Fitting a nanobody to a Mu DNA binding I gamma subdomain

The starting design is a 116-residue nanobody that rests all three binding loops, or CDRs, against a bacterial protein containing a Mu DNA binding I gamma subdomain. All structures and binding changes here are computed predictions, not observations.

Target sequence: MAASIETRCNALEHGIKLIQGGTRADDAWSKAGKKYSISKATLYRWFQKVKGKPRKDWELLLSTNYKGSTTTAPFSEAAWTFYLKRYKEAGQPSLANAYEATLLEAGKRGWDVPSEATFRRRMNREGIARRTRYDEITLV

Starting nanobody: QVQLQESGGGLVQPGGSLRLSCAASGDISSFYFMGWYRQSPGKQRELVATIWGGGSTEHVYSVKGRFTISRENAKNAWYLQMNSLKPEDTGVYYCHALHSPRSSSWGQGTQVTVSS

A model of the two together, with the target as the first chain:
């Protein structure tokens, strides 16, 4: 299971406090990694996501619900919420079906809706589980 | 390798002001965070203020409202404006930066003495 957002923030904060106390940065991340059972490589990736932001911002920046940055086309949060709700309905509609339903609703409501690929990238970025071949096998 | 150099320390009377400067040899617009620390004799070095790469600032409670951290990316420098100085602000002031995930740098320190 992935570490909780709080655990990720605590591990990063521990490393930064050691650095601010004078510990060599690489050693500080090794110590934080050992304490929280998280690899240095993982800590570096998380730290890059919060780069240049204070501790109070980290929960949002590390959240699976946080909208990604520069390469993702912007779109309406209402459309996003509708898309996820549609995908999770009984009857297990496909991502393509959820996207088509979202396009129809957007036409009625005036939402900005980007490409289907942009929705899928956001699902991946936010860690939202998709039905996979394992899910297909077990969905009986 | 990033080098940091403080300047602007000195002797000042209580209630006075000083402005500390930290000059960096590298491009500070890419740094993760930059800050000011101080160390009184016989005590551990303590954080005073931080400016994050995105521009947000934080100050410890004891200096909030009196000290202001700021930066000038074009000059590769950041500053600590210190107003309403008190004798307990006396110490050696260091600038510090985390310029990559694995590398930080400290300055050599500048003495600030607040005395009547």
């Amino acid at each position: 299971m992935a570490a909780s957002i709080e655990t990720r923030c605590n591990a990063l904060e521990h490393g930064i406090k050691l650095i601010q106390g004078g510990t060599r940065a690489d050693d500080a991340w090794s110590k934080a990694g050992k304490k929280y059972s998280i690899s240095k490589a993982t800590l570096y990736r998380w730290f890059q996501k919060v780069k240049g932001k204070p501790r109070k911002d980290w929960e949002l920046l590390l959240s699976t619900n946080y909208k990604g940055s520069t390469t993702t086309a912007p779109f309406s949060e209402a459309a996003w919420t509708f898309y996820l709700k549609r995908y999770k309905e009984a009857g297990q509609p496909s991502l393509a079906n959820a996207y088509e339903a979202t396009l129809l609703e957007a036409g009625k409501r005036g939402w900005d809706v980007p490409s289907e690929a942009t929705f899928r990238r956001r699902m991946n970025r936010e860690g939202i589980a998709r039905r996979t071949r394992y899910d297909e096998i077990t969905l009986v | 390798q990033v080098q940091l150099q403080e300047s602007g320390g000195g002797l000042v009377q209580p209630g006075g002001s000083l402005r500390l400067s930290c000059a960096a040899s590298g491009d500070i617009s890419s740094f993760y965070f930059m800050g000011w620390y101080r160390q009184s004799p016989g005590k551990q070095r303590e954080l005073v203020a931080t400016i994050w790469g995105g521009g947000s600032t934080e100050h410890v409670y004891s200096v909030k409202g009196r000290f202001t951290i700021s930066r000038e990316n074009a000059k590769n420098a950041w500053y600590l404006q210190m107003n309403s100085l008190k004798p307990e602000d006396t110490g050696v002031y260091y600038c510090h930066a985390l310029h990559s995930p694995r590398s930080s740098s400290w300055g050599q320190g500048t003495q600030v003495t607040v005395s009547s």

Numbering is sequential along each chain. The binder's CDR1 lays Tyr32 and Phe33 against the target's helices, while CDR2 follows the target's Gly52–Pro54 loop. CDR3 reaches target Ile19, Trp29, Tyr44 and Phe47. Each candidate is built on and compared with the template, the best design so far.

Binder Ser104, in CDR3, only grazes target Ile19. Which direction does predicted binding move with S104M? Sharply downward. The candidate has no reliable pose, so contacts cannot explain the loss, though methionine may be too long to fit.

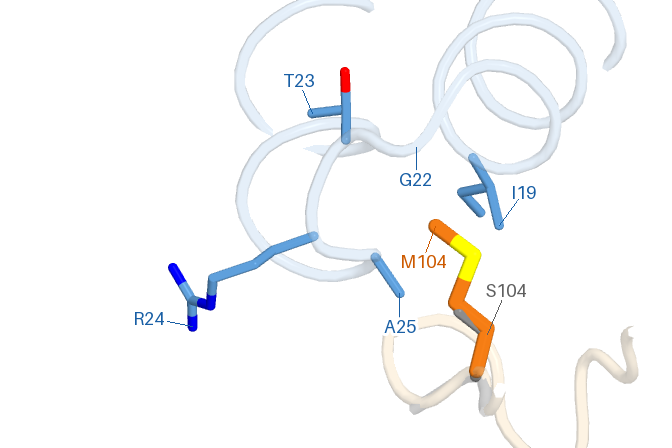
S104M is overlaid on the template's pose near target Ile19 and Ala25, with the old side chain gray, the new one orange and target residues blue. Only one of the repeated predictions is pictured each time, with dashes for its possible hydrogen bonds; only those that persist from model to model count as bonds in the text.

Binder Pro101, in CDR3, touches target Tyr44 and makes a backbone hydrogen bond to target Trp29. Assume P101F is introduced. Is binding predicted to drop? No, it is predicted to rise, and this becomes the template. Phe101 keeps the bond and nestles among target Trp29, Leu43, Tyr44 and Phe47. Filling this largely aromatic pocket probably outweighs the loss of two CDR2 interactions, binder Trp52 with target Trp58 and binder Gly53 with target Gly52.

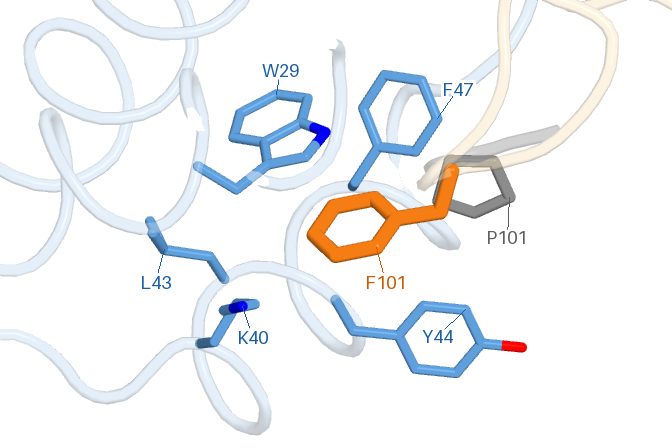
P101F is shown among target Trp29, Leu43, Tyr44 and Phe47.

Binder Tyr32 leans on target Phe47 and Lys51, Gly54 hydrogen-bonds to the backbone of target Gly52, Ser56 meets target Pro54, and Ser104 brushes target Ile19 and Ala25. Does Y32K+G54A+S56K+S104L improve predicted binding? No, it makes it far worse, leaving no dependable pose. New lysines near target Lys51 and Lys53 could be repelled, but no single substitution can be blamed.

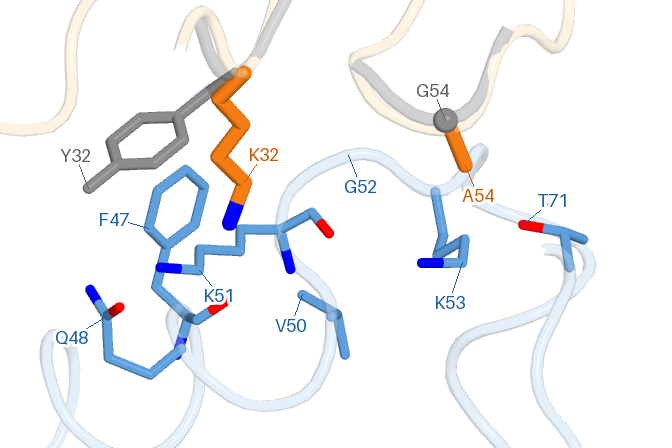
Y32K+G54A is overlaid near target Phe47, Lys51 and Gly52.

In CDR3, His96 and Leu98 press on target Ile19, with Leu98 also reaching target Phe47. Binder Ser103 and Ser104 skim target Ala25. Is predicted binding diminished in the H96F+L98I+S103D+S104A candidate? Yes, greatly. No convincing pose emerges, and the effects of added bulk, branching and charge cannot be separated.

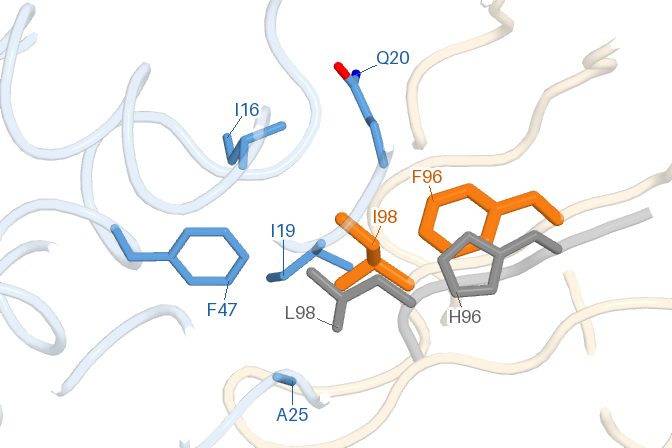
H96F+L98I is shown beside target Ile16, Ile19 and Phe47.

Binder Phe101 still occupies the aromatic pocket. Is F101M predicted to help, hurt or be neutral? It hurts, so phenylalanine stays. Met101 keeps the backbone bond and gains target Gly107 but loses target Leu43. A flexible chain probably matches the aromatic walls less well than a flat ring.

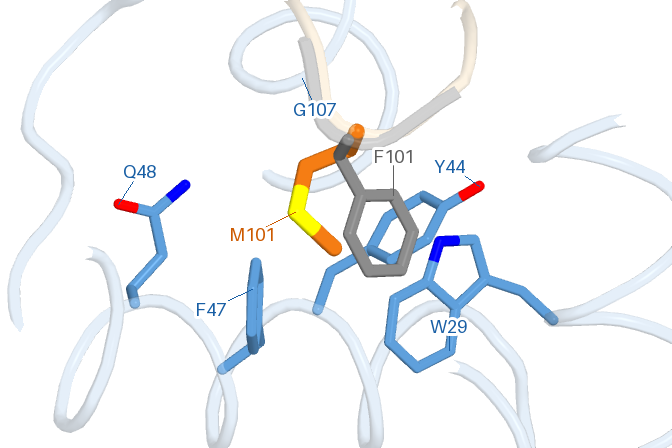
F101M is shown with target Trp29, Tyr44, Phe47 and Gly107.

Binder Thr50, in CDR2, scarcely reaches target Gln20. Which way does predicted binding move with T50S? Steeply downward, with no trustworthy pose. So faint a contact does not explain this; threonine's branched side chain may instead brace the strand leading into the loop.

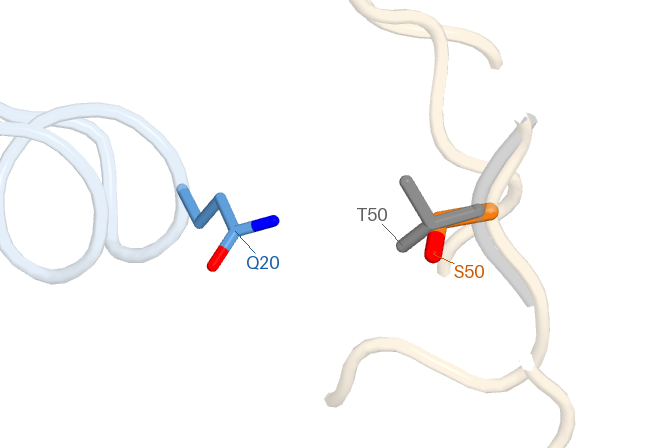
T50S is overlaid near target Gln20.

Binder Trp52 covers target Gly52, Lys53 and Pro54. Suppose W52E is introduced. Is binding predicted to drop? Yes, by a lot. Glu52 finds no lasting contact, and binder Gly54 loses its backbone bond. Despite its lysine, this target loop seems to prefer a broad ring to a negative charge.

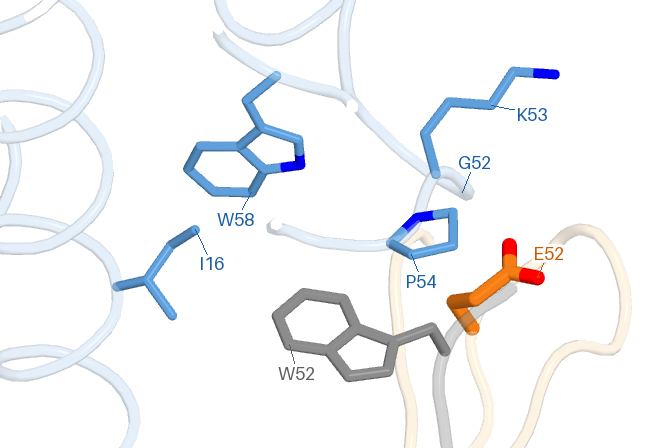
W52E is shown against target Gly52, Lys53 and Pro54.

Binder Tyr32 lies against target Phe47 and Lys51. Does Y32F improve predicted binding? Yes, and it joins P101F in the template. The pose shifts, placing Phe32 against target Ile16, Phe47 and Val50. Without its hydroxyl, the ring can probably settle into this greasy patch without burying a polar group.

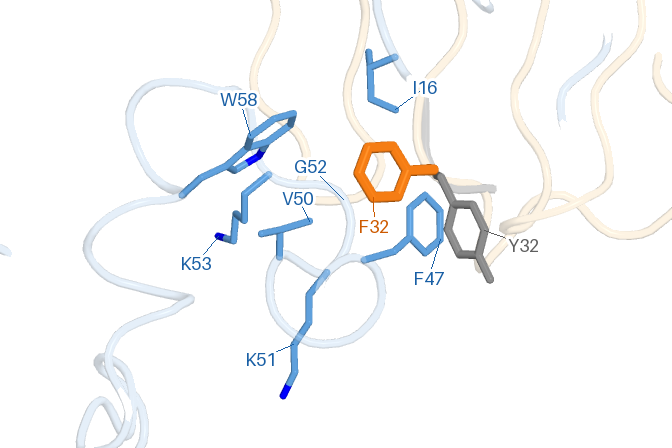
Y32F is shown with target Ile16, Phe47, Val50 and Lys51.

Binder Phe33 covers target Ile16, Ile19 and Gln20, Gly53 grazes target Gly52, Phe101 fills the pocket, and Arg102 forms a salt bridge with target Asp26. Is modelled binding diminished with F33G+G53S+F101L+R102Q? Yes, severely, and no reliable pose remains. Removing two rings and a charge pair together is plausibly too costly, though each one's share is unknown.

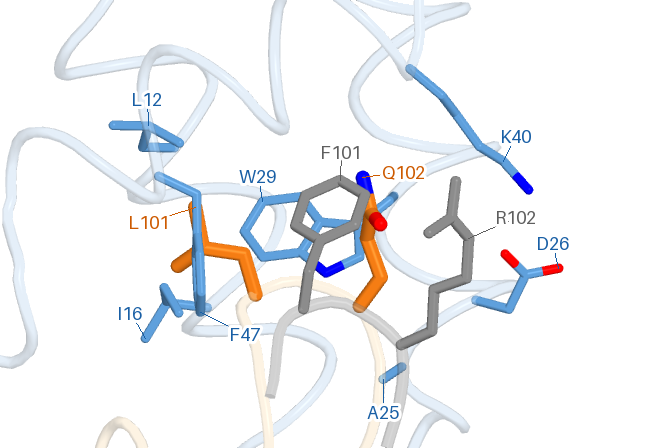
F101L+R102Q is overlaid near target Asp26, Trp29 and Phe47.

Binder Ser104 now lightly touches target Ile19, Arg24 and Ala25. How does S104T rate in the prediction: helpful, harmful or neutral? About neutral, so the template keeps serine. Thr104 still only brushes target Ile19 and Ala25. This edge position appears to tolerate a small side chain far better than methionine.

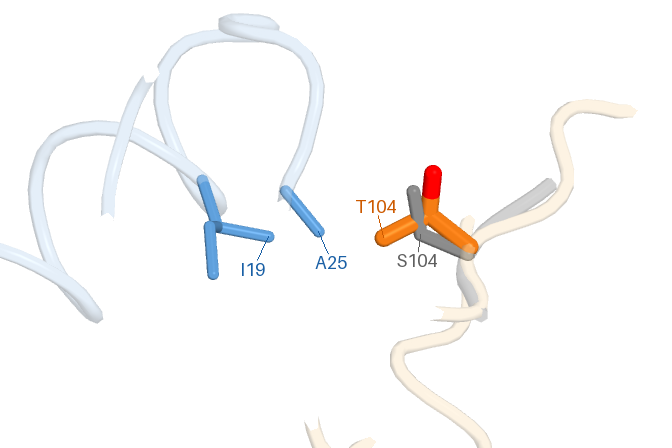
S104T is shown beside target Ile19 and Ala25.

Binder Phe33 and Leu98 both contact target Ile19, Trp52 covers the target loop, and Arg102 pairs with target Asp26. Which direction does predicted binding move with F33L+W52Y+L98I+R102F? Upward, and all four enter the template. In a shifted pose, Phe102 trades the salt bridge for contact with target Tyr44, Leu104 and Gly107. Tyr52 still covers the loop, Ile98 keeps target Ile19, and Leu33 makes only glancing contact. Binder Phe32 also gains target Trp58, and Phe101 gains target Lys40. Better seating of these rings may explain the gain, but the credit belongs to the set.

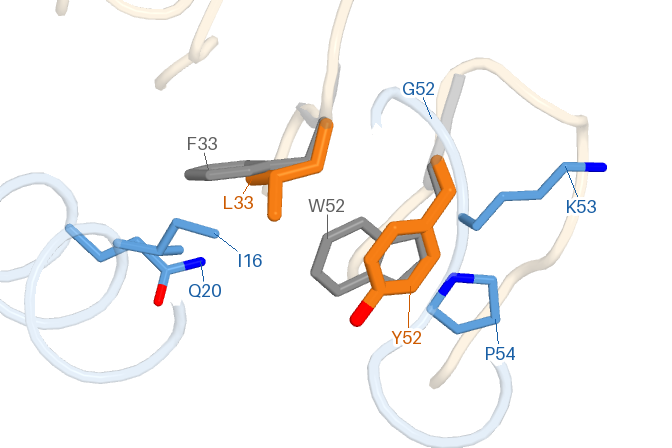
F33L+W52Y is shown with target Ile16, Gln20 and Gly52 through Pro54.

Binder Phe101 now touches target Trp29, Lys40, Leu43, Tyr44 and Phe47. Assume F101M is made in this setting. Is binding predicted to drop? Yes, and the template stands. Met101 loses target Lys40, while binder Phe32 loses target Trp58 and binder Phe102 moves off target Tyr44. Methionine reaches target Leu43 this time, so ring shape seems a better explanation for both results than any one contact.

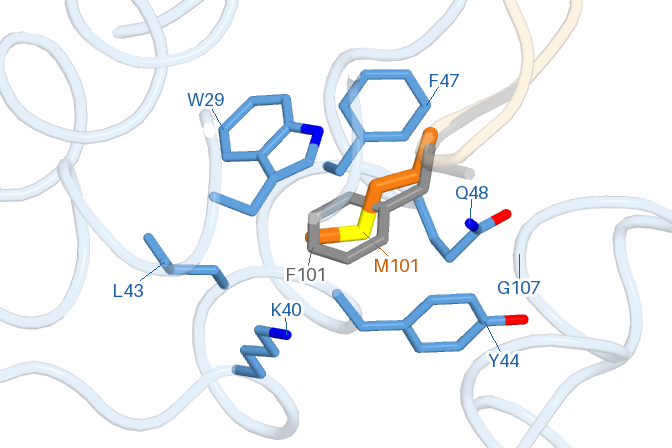
F101M is shown among target Trp29, Lys40, Leu43 and Phe47.

Binder Leu33 skims target Ile16 and Gln20, Tyr52 covers the target loop, Ile98 meets target Ile19, and Phe102 touches target Tyr44, Leu104 and Gly107. Does L33F+Y52W+I98L+F102Y improve predicted binding? No, it makes it much worse. The three restored residues regain their earlier contacts, but Tyr102 lies against target Asp26 and Gly107, and Phe101 loses target Lys40. The added hydroxyl may draw the ring from its hydrophobic seat, although the reversions could also contribute.

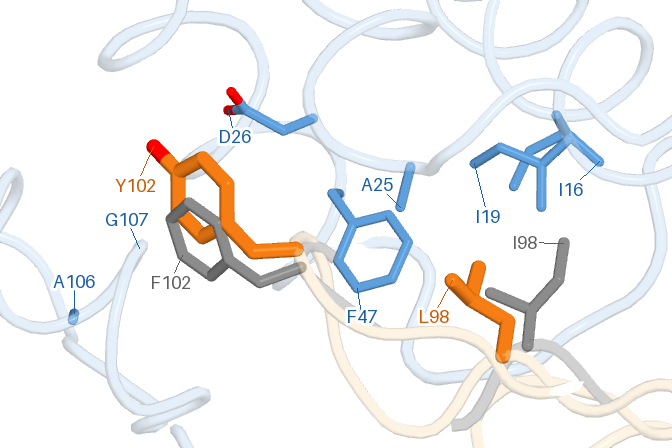
I98L+F102Y is shown with target Ile19, Asp26, Phe47 and Gly107.

Binder Phe32 and Phe101 occupy their patches around target Phe47, while binder Gly53 and Ser56 border the target loop. Is expected binding diminished with F32I+G53I+S56L+F101Q? Yes, heavily, with no credible pose. Losing both rings is a likely cause, but crowding in CDR2 could matter too.

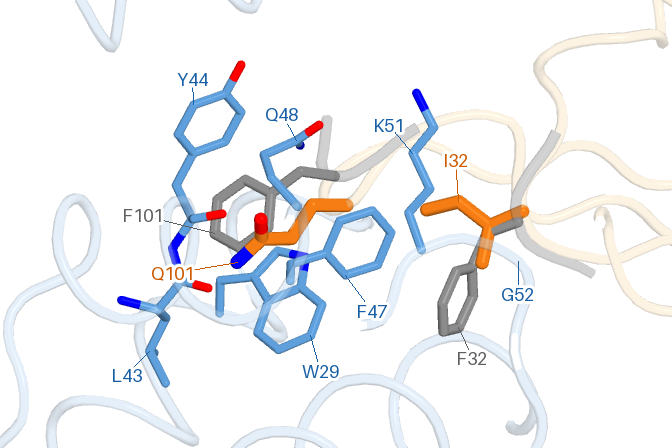
F32I+F101Q is overlaid near target Trp29, Tyr44, Phe47 and Lys51.

Binder Phe102 rests on target Tyr44, Leu104 and Gly107. Is F102L predicted to help, hurt or be neutral? It is roughly neutral, and the template keeps phenylalanine. Leu102 contacts target Asp26, Leu104, Gly107 and Lys108, and both it and binder Ser100 hydrogen-bond to the backbone of target Gly107. These gains may offset the lost ring.

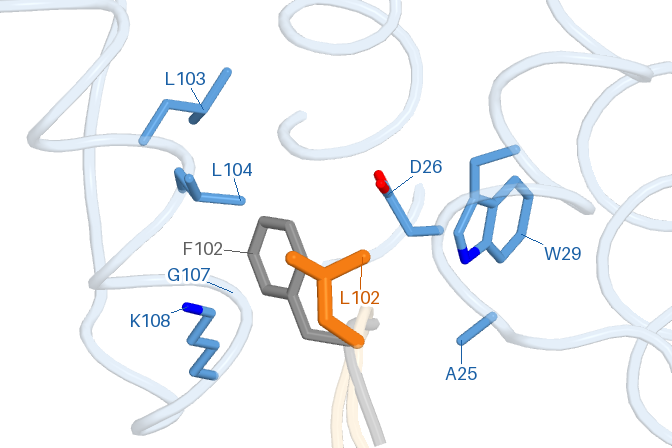
F102L is shown with target Asp26, Leu104, Gly107 and Lys108.

The best design carries Y32F+F33L+W52Y+L98I+P101F+R102F. It has a confidently modelled interface and is predicted to bind far better than the start.

Final sequence: QVQLQESGGGLVQPGGSLRLSCAASGDISSFFLMGWYRQSPGKQRELVATIYGGGSTEHVYSVKGRFTISRENAKNAWYLQMNSLKPEDTGVYYCHAIHSFFSSSWGQGTQVTVSS

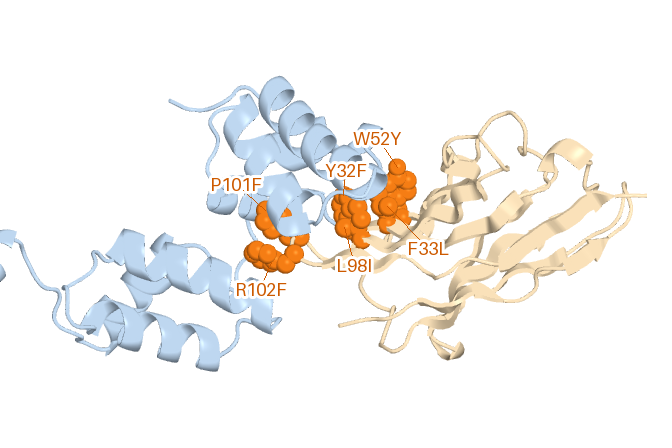
The final complex shows the target in pale blue and the binder in pale orange, with side chains that differ from the start as orange spheres.

For this target, the predictions favor phenylalanine at binder positions 32 and 101, one on the patch formed by target Ile16, Phe47 and Val50, the other in the pocket beside target Trp29 and Tyr44. They favor an aromatic ring at binder position 52 over the target loop, alongside the backbone bond from binder Gly54. In the final setting, binder His96 and Ile98 cover target Ile19, and position 102 accepts phenylalanine or leucine without needing a salt bridge. The predictions argue against methionine at binder positions 101 or 104, glutamate at 52, and trimming Thr50 to serine, however little that residue seems to touch.